A methionine, with its flexible, greasy side chain, stands out among the alanines and charged residues of a mostly helical patch on our target, rice phosphopantothenate–cysteine ligase 2. The binder is a nanobody, numbered sequentially along its chain, with binding loops CDR1, CDR2 and CDR3. Every structure and every effect on binding here is computed rather than measured.

Target sequence: MAADPTTGGGEAESFFRAAPPLRDQDRVAGDLADFVARHSGSGGGGRLAGVVCVTSGGTTVPLEQRCVRYIDNFSSGQRGAASTEYFLKAGYAVIFIYRRGSKQPYCRFLPEDSFLDLFELGEESDIQVPESHAAVVKTAIRNYRKAIDEGLLLKLPFTTIFEYLQLLQMVGTAMNCLGRQGMFYLAAAVSDFYVPWESMAKHKIESASGPLNMQLNQVPKMLFILRKQWAPSAFCVSFKLETDPDILLQKAEAALRKYGMNVVVANELANYKDVVVMVTSNGRTTVRRPSKEDDVEEQLIDLLVEMHSEHIMQLNQDVHKLT

Starting nanobody: EVQLVESGGGVVQPGGSLRLSCAASGFTFSIYALYWYRQAAGIERELIASIYRGGDTNYVDSVKGRFTISRDNSENTMYLQMNSLRAEDTGLYYCATPYWLSGKYEDYWGQGTLVTVSS

In silico complex, binder last:
């Protein structure tokens, strides 16, 4: 057998077989191979802190093969973009799988809707940045260029659930060779259902025909497949967002056990910028930002980096018991 | 079990200094952020300083430049150096860390140490 049927791979194989081909797949594969090799411990240039795959933004589910309409599982990408900045500060190399148009690392504070306000024409039509924006733009360029030029940040865009899962599979399998030095930080808002590609209308669906009925299939449980098949030694972090605080931690603990995650980060929608709870097999840790001007992600990443370091060592708790 | 024990409080004149300590046990000290809170009479506890795993710190404006938070992971102890003390710094000082126990998340607190700044 090409796949182990006991790992749940049959539904995943069907999903990928039926998915449209990933555009740019060969370029992505090459970029991944180069990035992973650069940061592998066996490649003579490994990073002591680690390599993390951050997923960010939300997936879409196309309703038509020539997609005019889609279901959007919205996320701004703020969590993933901010977290990427803090992982880079902590000495990680980052693979950033992101929804096109979502928040980007080092660009979170720049004016999106007024982008041209960042520029003016000076003498002789030279392009300049006005004094009011100069410090912010300089900082963003410096940080971004450092991450790119030092080979520490690889950005992989998606829009659809098909692209997202294809990229996650490619990254998951590429990072397997990193073993325990790999981390997955799965902050993207991923659709639970999809329209099978072969079942889609090839053209725009007409609205004049009355109620639209469509069959949605469940998206394969990619957290389970990632954990069991693609990168079994990696440190895996997932997110749970709820409006009801009474059930939030129950659902986070259930997800931890169901998918074998190392950490589930629990968020309440009303205050997710201010406080999160990290749920592990050893308990819960609350993370609070000191003020509204701070990122909750700073301490969250600091703690995840420490937990990941212990994961890499394997023997930390046994050493503490013996000493 | 998680234990946090503050010490070093006392009576001091305005402009004086004190160093508070928070001895911790029952958890892996080095992986948690640690906080100092202050509670004046009749007022809710106020977060005044935090220190993260990597040694980064943050302070509320009213103590910035006067107070210094630090940690010693080898001794499982956090400190607060308080300089240039003022009457409004009088209060009960708590150390805290978030921790999960027995299916519930909660902040763990010390018993507090009293600081009195009086002329």
């Amino acid at each position: 057998m090409a796949a182990d049927p006991t790992t749940g791979g049959g539904e995943a194989e069907s999903f990928f077989r039926a998915a449209p081909p990933l555009r740019d797949q060969d370029r992505v594969a090459g970029d991944l191979a180069d990035f992973v090799a650069r940061h592998s411990g066996s490649g003579g240039g490994g990073r002591l802190a680690g390599v993390v795959c951050v997923t960010s933004g939300g997936t879409t589910v196309p309703l038509e093969q020539r997609c005019v309409r889609y279901i959007d599982n919205f996320s701004s990408g703020q969590r993933g973009a901010a977290s990427t900045e803090y992982f880079l500060k902590a000495g990680y190399a980052v693979i950033f799988i992101y929804r096109r148009g979502s928040k980007q690392p080092y660009c979170r504070f720049l004016p999106e809707d007024s982008f041209l306000d960042l520029f003016e024409l000076g003498e002789e039509s030279d392009i300049q940045v006005p004094e009011s924006h100069a410090a912010v733009v300089k900082t963003a360029i410096r940080n971004y260029r450092k991450a790119i030029d030092e080979g520490l940040l690889l950005k992989l865009p998606f829009t659809t659930i098909f692209e997202y899962l294809q990229l996650l599979q490619m990254v998951g399998t590429a990072m397997n060779c990193l073993g325990r030095q790999g981390m997955f930080y799965l902050a993207a808002a991923v659709s639970d259902f999809y329209v099978p590609w072969e079942s889609m209308a090839k053209h725009k669906i007409e609205s004049a025909s009355g109620p639209l009925n469509m069959q949605l299939n469940q998206v394969p449980k990619m957290l389970f497949i990632l954990r069991k098949q693609w990168a079994p030694s990696a440190f895996c972090v997932s997110f749970k967002l709820e409006t009801d605080p009474d059930i939030l931690l129950q659902k986070a603990e259930a997800a931890l056990r169901k998918y074998g995650m190392n950490v589930v980060v629990a968020n309440e929608l009303a205050n997710y910028k201010d406080v999160v709870v990290m749920v592990t097999s050893n308990g819960r840790t609350t993370v609070r930002r000191p003020s509204k001007e701070d990122d909750v992600e700073e301490q969250l990443i600091d703690l995840l980096v420490e937990m990941h370091s212990e994961h890499i060592m394997q023997l930390n708790q046994d050493v503490h018991k013996l000493t | 079990e998680v234990q946090l024990v503050e010490s070093g409080g006392g009576v001091v004149q305005p402009g004086g200094s004190l160093r508070l300590s928070c001895a911790a046990s029952g958890f892996t000290f080095s992986i948690y952020a640690l906080y100092w809170y202050r509670q004046a009479a009749g007022i809710e506890r106020e977060l005044i300083a935090s220190i993260y795993r990597g040694g980064d710190t943050n302070y509320v404006d009213s103590v910035k430049g006067r107070f210094t938070i630090s940690r010693d992971n080898s001794e499982n102890t956090m400190y607060l150096q308080m300089n240039s003390l003022r009457a409004e710094d009088t209060g009960l000082y708590y150390c805290a860390t978030p921790y999960w126990l027995s299916g519930k998340y909660e902040d763990y607190w010390g018993q507090g140490t009293l600081v009195t700044v009086s002329s």

Each mutant is made from the best design so far, called the parent. The first parent is the starting nanobody, which has no reliable placement on the target.

Where Ile31 to Asn in CDR1 and Asp56 to Ser in CDR2 are made, predicted affinity stays just as poor. One swap makes a greasy side chain polar and the other removes a charge, but neither parent nor mutant offers trustworthy contacts to interpret.

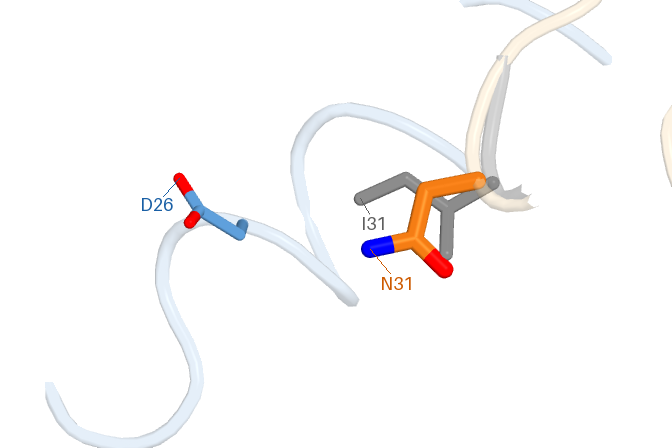
Ile31 to Asn, with the parent overlaid on the mutant's pose, shows the old side chain in gray, the new in orange and target Asp26 in blue. In every panel, a dashed line is a polar contact in that particular model; the text goes by what most predictions agree on, which may be fewer bonds.

Combining Ile31 to Thr, Asp56 to Ser and, in CDR3, Tyr99 to Phe is neutral for predicted binding. With a smaller side chain at binder position 31 and no hydroxyl at 99, the nanobody still finds no convincing seat.

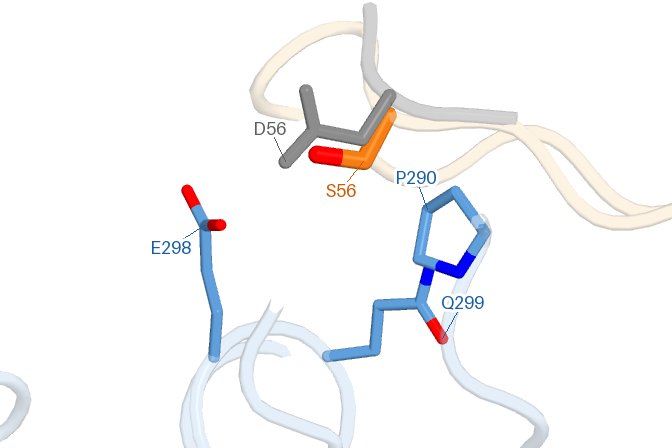
Asp56 to Ser is shown with target Pro290, Glu298 and Gln299, the parent overlaid on the mutant's pose.

Per the model, binding after Ala33 to Gln in CDR1 and Tyr105 to Gln in CDR3 moves neither up nor down. Both amides could form hydrogen bonds, yet the placement remains uncertain and the parent stays.

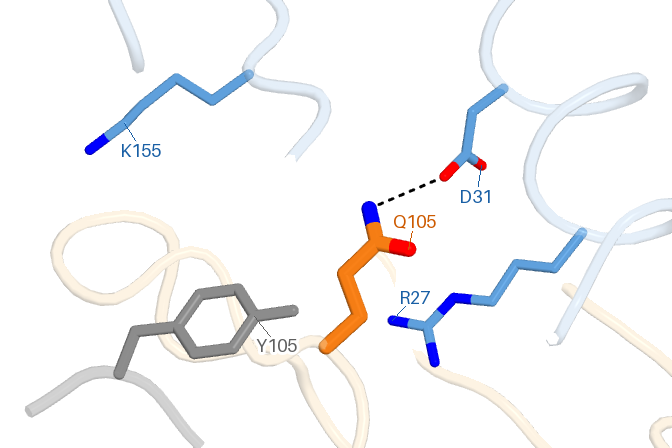
Tyr105 to Gln appears with target Arg27, Asp31 and Lys155, the parent overlaid on the mutant's pose.

Where Ile31 to Thr, Ala33 to Gly and Asp56 to Ser are made, predicted affinity climbs sharply. The binder now settles, its Gly33 backbone hydrogen-bonding to target Asp34. Its Thr31 grazes target Asp26 and Gly30, and its Ser56 brushes target Arg38. Losing a methyl may let the backbone approach the aspartate, though no mutant isolates that swap. All three pass into the new parent.

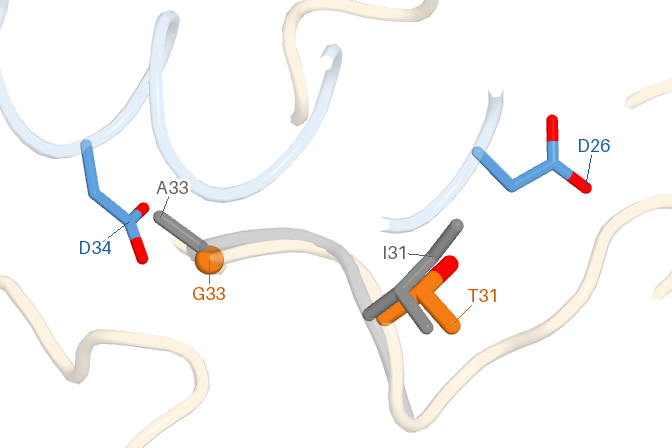
Ile31 to Thr and Ala33 to Gly appear with target Asp26 and Asp34, the parent overlaid on the mutant's pose.

Changing Gly33 to Ala, Ser56 to Tyr and Glu106 to Thr badly hurts predicted binding. The parent's backbone bond to target Asp34 and light touch on Arg38 give way to an uncertain placement. Binder Glu106, in CDR3, has no lasting contact to lose, but any of the three swaps could contribute.

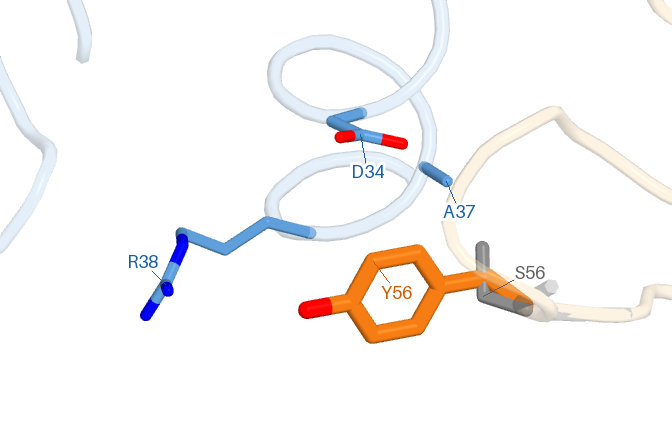
Ser56 to Tyr is shown with target Asp34, Ala37 and Arg38, the parent overlaid on the mutant's pose.

Modelled binding after Ser30 to Asp and Gly33 to Ala, both in CDR1, moves steeply downward. Again no dependable pose remains. Alanine may disturb the backbone bond to target Asp34, and although binder Ser30 has no regular partner, an acid there might be repelled by the site's aspartates.

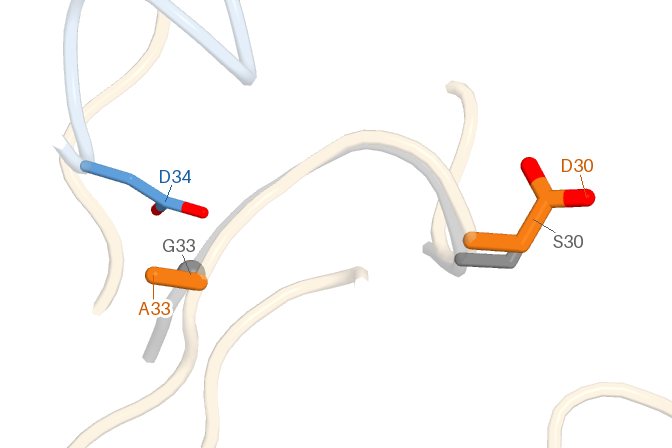
Gly33 to Ala and Ser30 to Asp are shown with target Asp34.

With Gly55 to Lys and Asn58 to Lys in CDR2, expected affinity falls. Neither original residue holds the target steadily, so lost contacts do not explain why this mutant cannot be placed reliably.

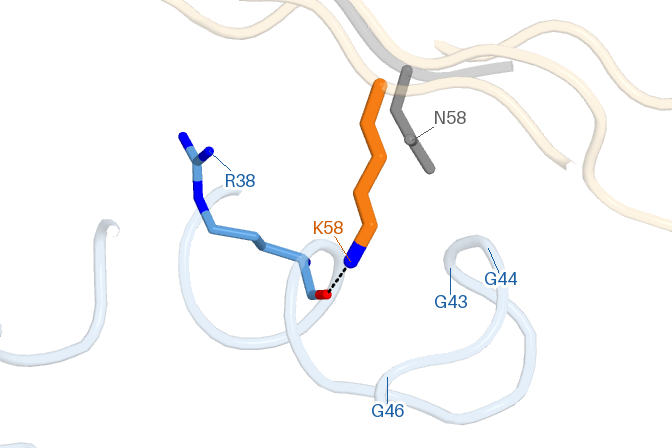
Asn58 to Lys appears with target Arg38, Gly43, Gly44 and Gly46.

The combination of Gly33 to Ala, Ser56 to Asp and Asn58 to Tyr greatly hurts computed binding. Aspartate might in principle pair with target Arg38, which the serine only skims, but no credible pose survives. This is another loss involving the glycine that bonds to target Asp34, and the parent stands.

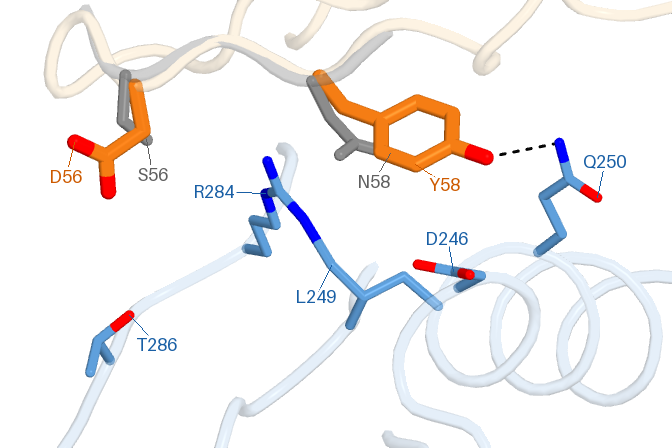
Asn58 to Tyr and Ser56 to Asp appear with target Asp246, Leu249, Gln250, Arg284 and Thr286, the parent overlaid on the mutant's pose.

Per the model, binding after Gly33 to Val, Gly54 to Glu and Tyr105 to Trp moves strongly upward. Binder Val33 trades the backbone bond for packing against target Asp34 and Ala37, so bulk alone seems not to explain alanine's troubles. In CDR2, Glu54 makes a salt bridge to target Arg38 where glycine had no stable contact, though it also nears the like-charged Asp34.

Binder Trp105 keeps tyrosine's packing against target Ala29, Leu32, Ala33, Met170 and Ala174. It gives up a hydrogen bond to the Ala29 backbone, but bonds to the Met170 backbone and to Thr173, which it also rests against. The larger ring plausibly fills this mostly nonpolar surface better. Elsewhere, binder Thr28 gains hydrogen bonds to target Asp26, and binder Thr31 replaces Arg53 against target Gly30, while binder Tyr35 lets go of target Asp34 and Ala37. The three swaps share the credit and carry forward together.

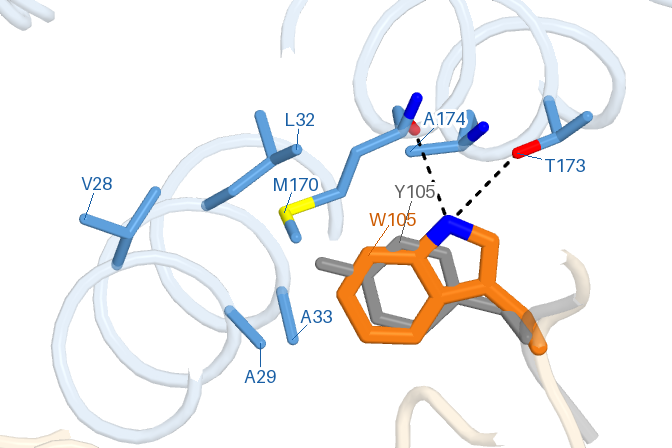
Tyr105 to Trp is shown with target Val28, Ala29, Leu32, Ala33, Met170, Thr173 and Ala174.

Where Val33 to Ala, Glu54 to Ser and Trp105 to Tyr are made, predicted affinity plunges. The binder loses its defined position. Valine's packing, glutamate's salt bridge and tryptophan's reach to target Thr173 are all removed at once, so their costs cannot be separated.

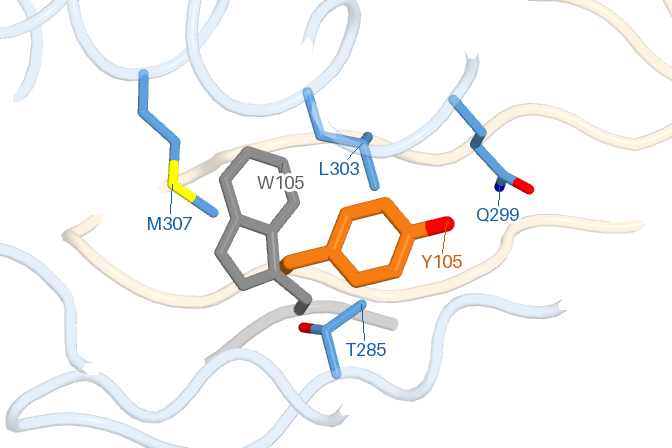
Trp105 to Tyr appears with target Thr285, Gln299, Leu303 and Met307, the parent overlaid on the mutant's pose.

Pairing Leu101 to Thr with Trp105 to Tyr in CDR3 severely hurts modelled binding. Tyrosine recovers the bond to the target's Ala29 backbone but loses Thr173 and the bond to Met170. Binder Thr28 and Thr31 also loosen from target Asp26 and Gly30, and new contacts from binder Tyr35 and Tyr52 to target Ala37 evidently do not compensate. Neither residue at binder position 101 engages the target steadily, making the ring the likelier cause.

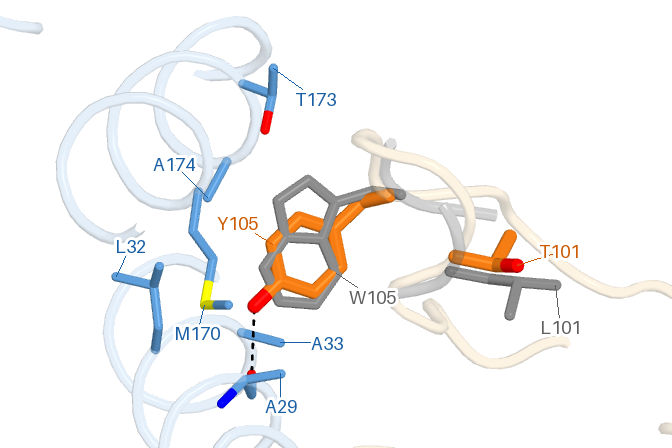
Trp105 to Tyr and Leu101 to Thr are shown with target Ala29, Leu32, Ala33, Met170, Thr173 and Ala174.

Computed binding after Thr31 to Arg and Leu101 to Gln moves upward. Binder Arg31 keeps threonine's contact with target Gly30, lies against target Arg27 and forms a salt bridge with target Asp31. These gains probably outweigh the repulsion between the arginines, although Gln101, still without a steady partner, could act indirectly. This mutant becomes the parent.

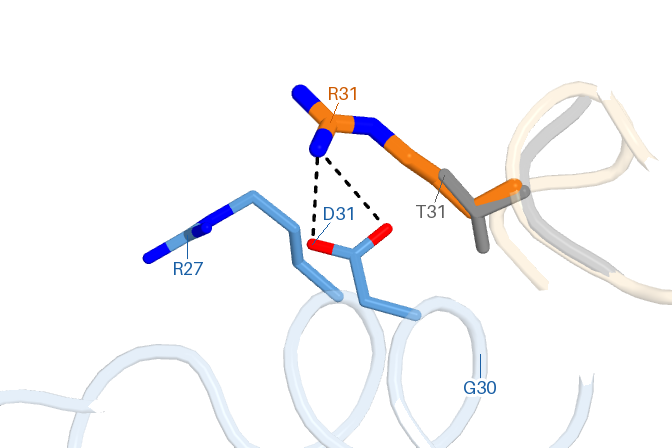
Thr31 to Arg appears with target Arg27, Gly30 and Asp31.

Where Glu54 to Tyr is made alone, predicted affinity is roughly preserved. The salt bridge to target Arg38 dwindles to a glancing touch, but the like-charge approach to target Asp34 disappears and binder Asn58 gains a hydrogen bond to target Ser42. These effects may cancel, and the parent keeps Glu54.

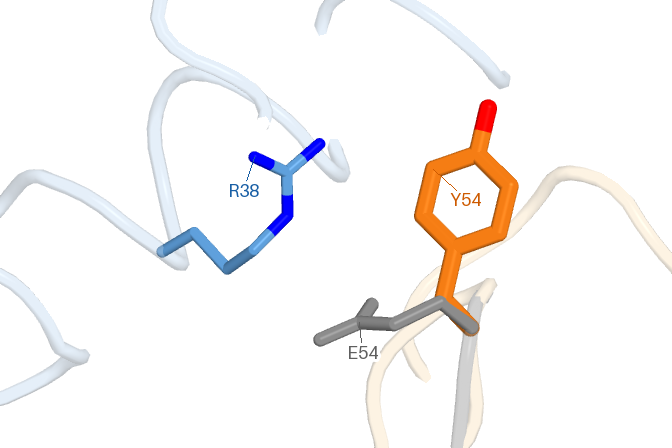
Glu54 to Tyr is shown with target Arg38.

Changing Ser30 to Asp, Gln101 to Thr and Trp105 to Tyr hurts predicted binding. Binder positions 30 and 101 make no persistent contact before or after, while tyrosine again exchanges the bonds to target Met170 and Thr173 for one to the Ala29 backbone. That points to tryptophan's value, though it is never tested alone.

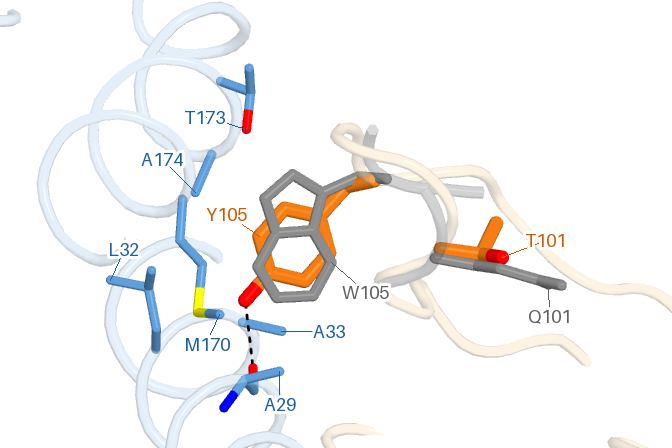
Trp105 to Tyr and Gln101 to Thr appear with target Ala29, Leu32, Ala33, Met170, Thr173 and Ala174.

The best design overall carries Arg31, Val33, Glu54, Ser56, Gln101 and Trp105. Its interface is confidently modelled, and it is predicted to bind far better than the start.

Final sequence: EVQLVESGGGVVQPGGSLRLSCAASGFTFSRYVLYWYRQAAGIERELIASIYREGSTNYVDSVKGRFTISRDNSENTMYLQMNSLRAEDTGLYYCATPYWQSGKWEDYWGQGTLVTVSS

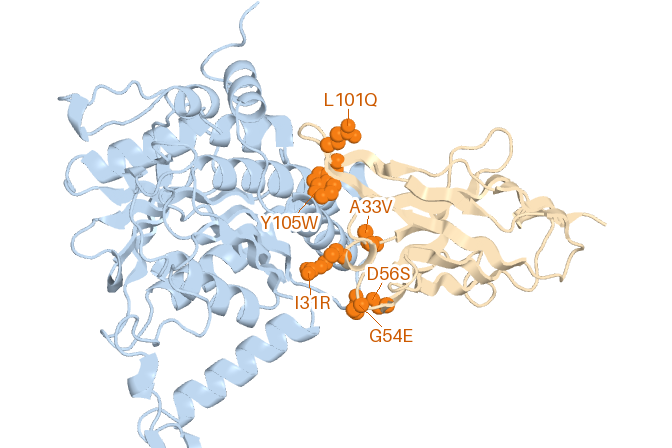
The whole final complex shows the target in pale blue and the binder in pale orange, with side chains that differ from the start as orange spheres.

Against this target, the predictions favor a large aromatic that can donate a hydrogen bond at binder position 105, with tryptophan spanning target Ala29 to Thr173. Beside it, binder Trp100 covers target Gln25, Gln169 and Met170, and binder Pro98 meets target Ala33. In CDR1 they favor a long positive side chain at 31 to reach target Asp31, and valine at 33, where glycine also serves in an earlier parent. Binder position 54 accepts glutamate or tyrosine.

Unswapped binder residues supply the rest: Thr28 and Tyr32 bond to target Asp26, Arg53 pairs with target Asp31, Tyr52 lies across target Asp34, Ala37 and Arg38, and Asn58 reaches target Ser42. The predictions disfavor binders with alanine at 33, a return to tyrosine at 105, or lysines at both 55 and 58, though each warning rests on swaps made in combination.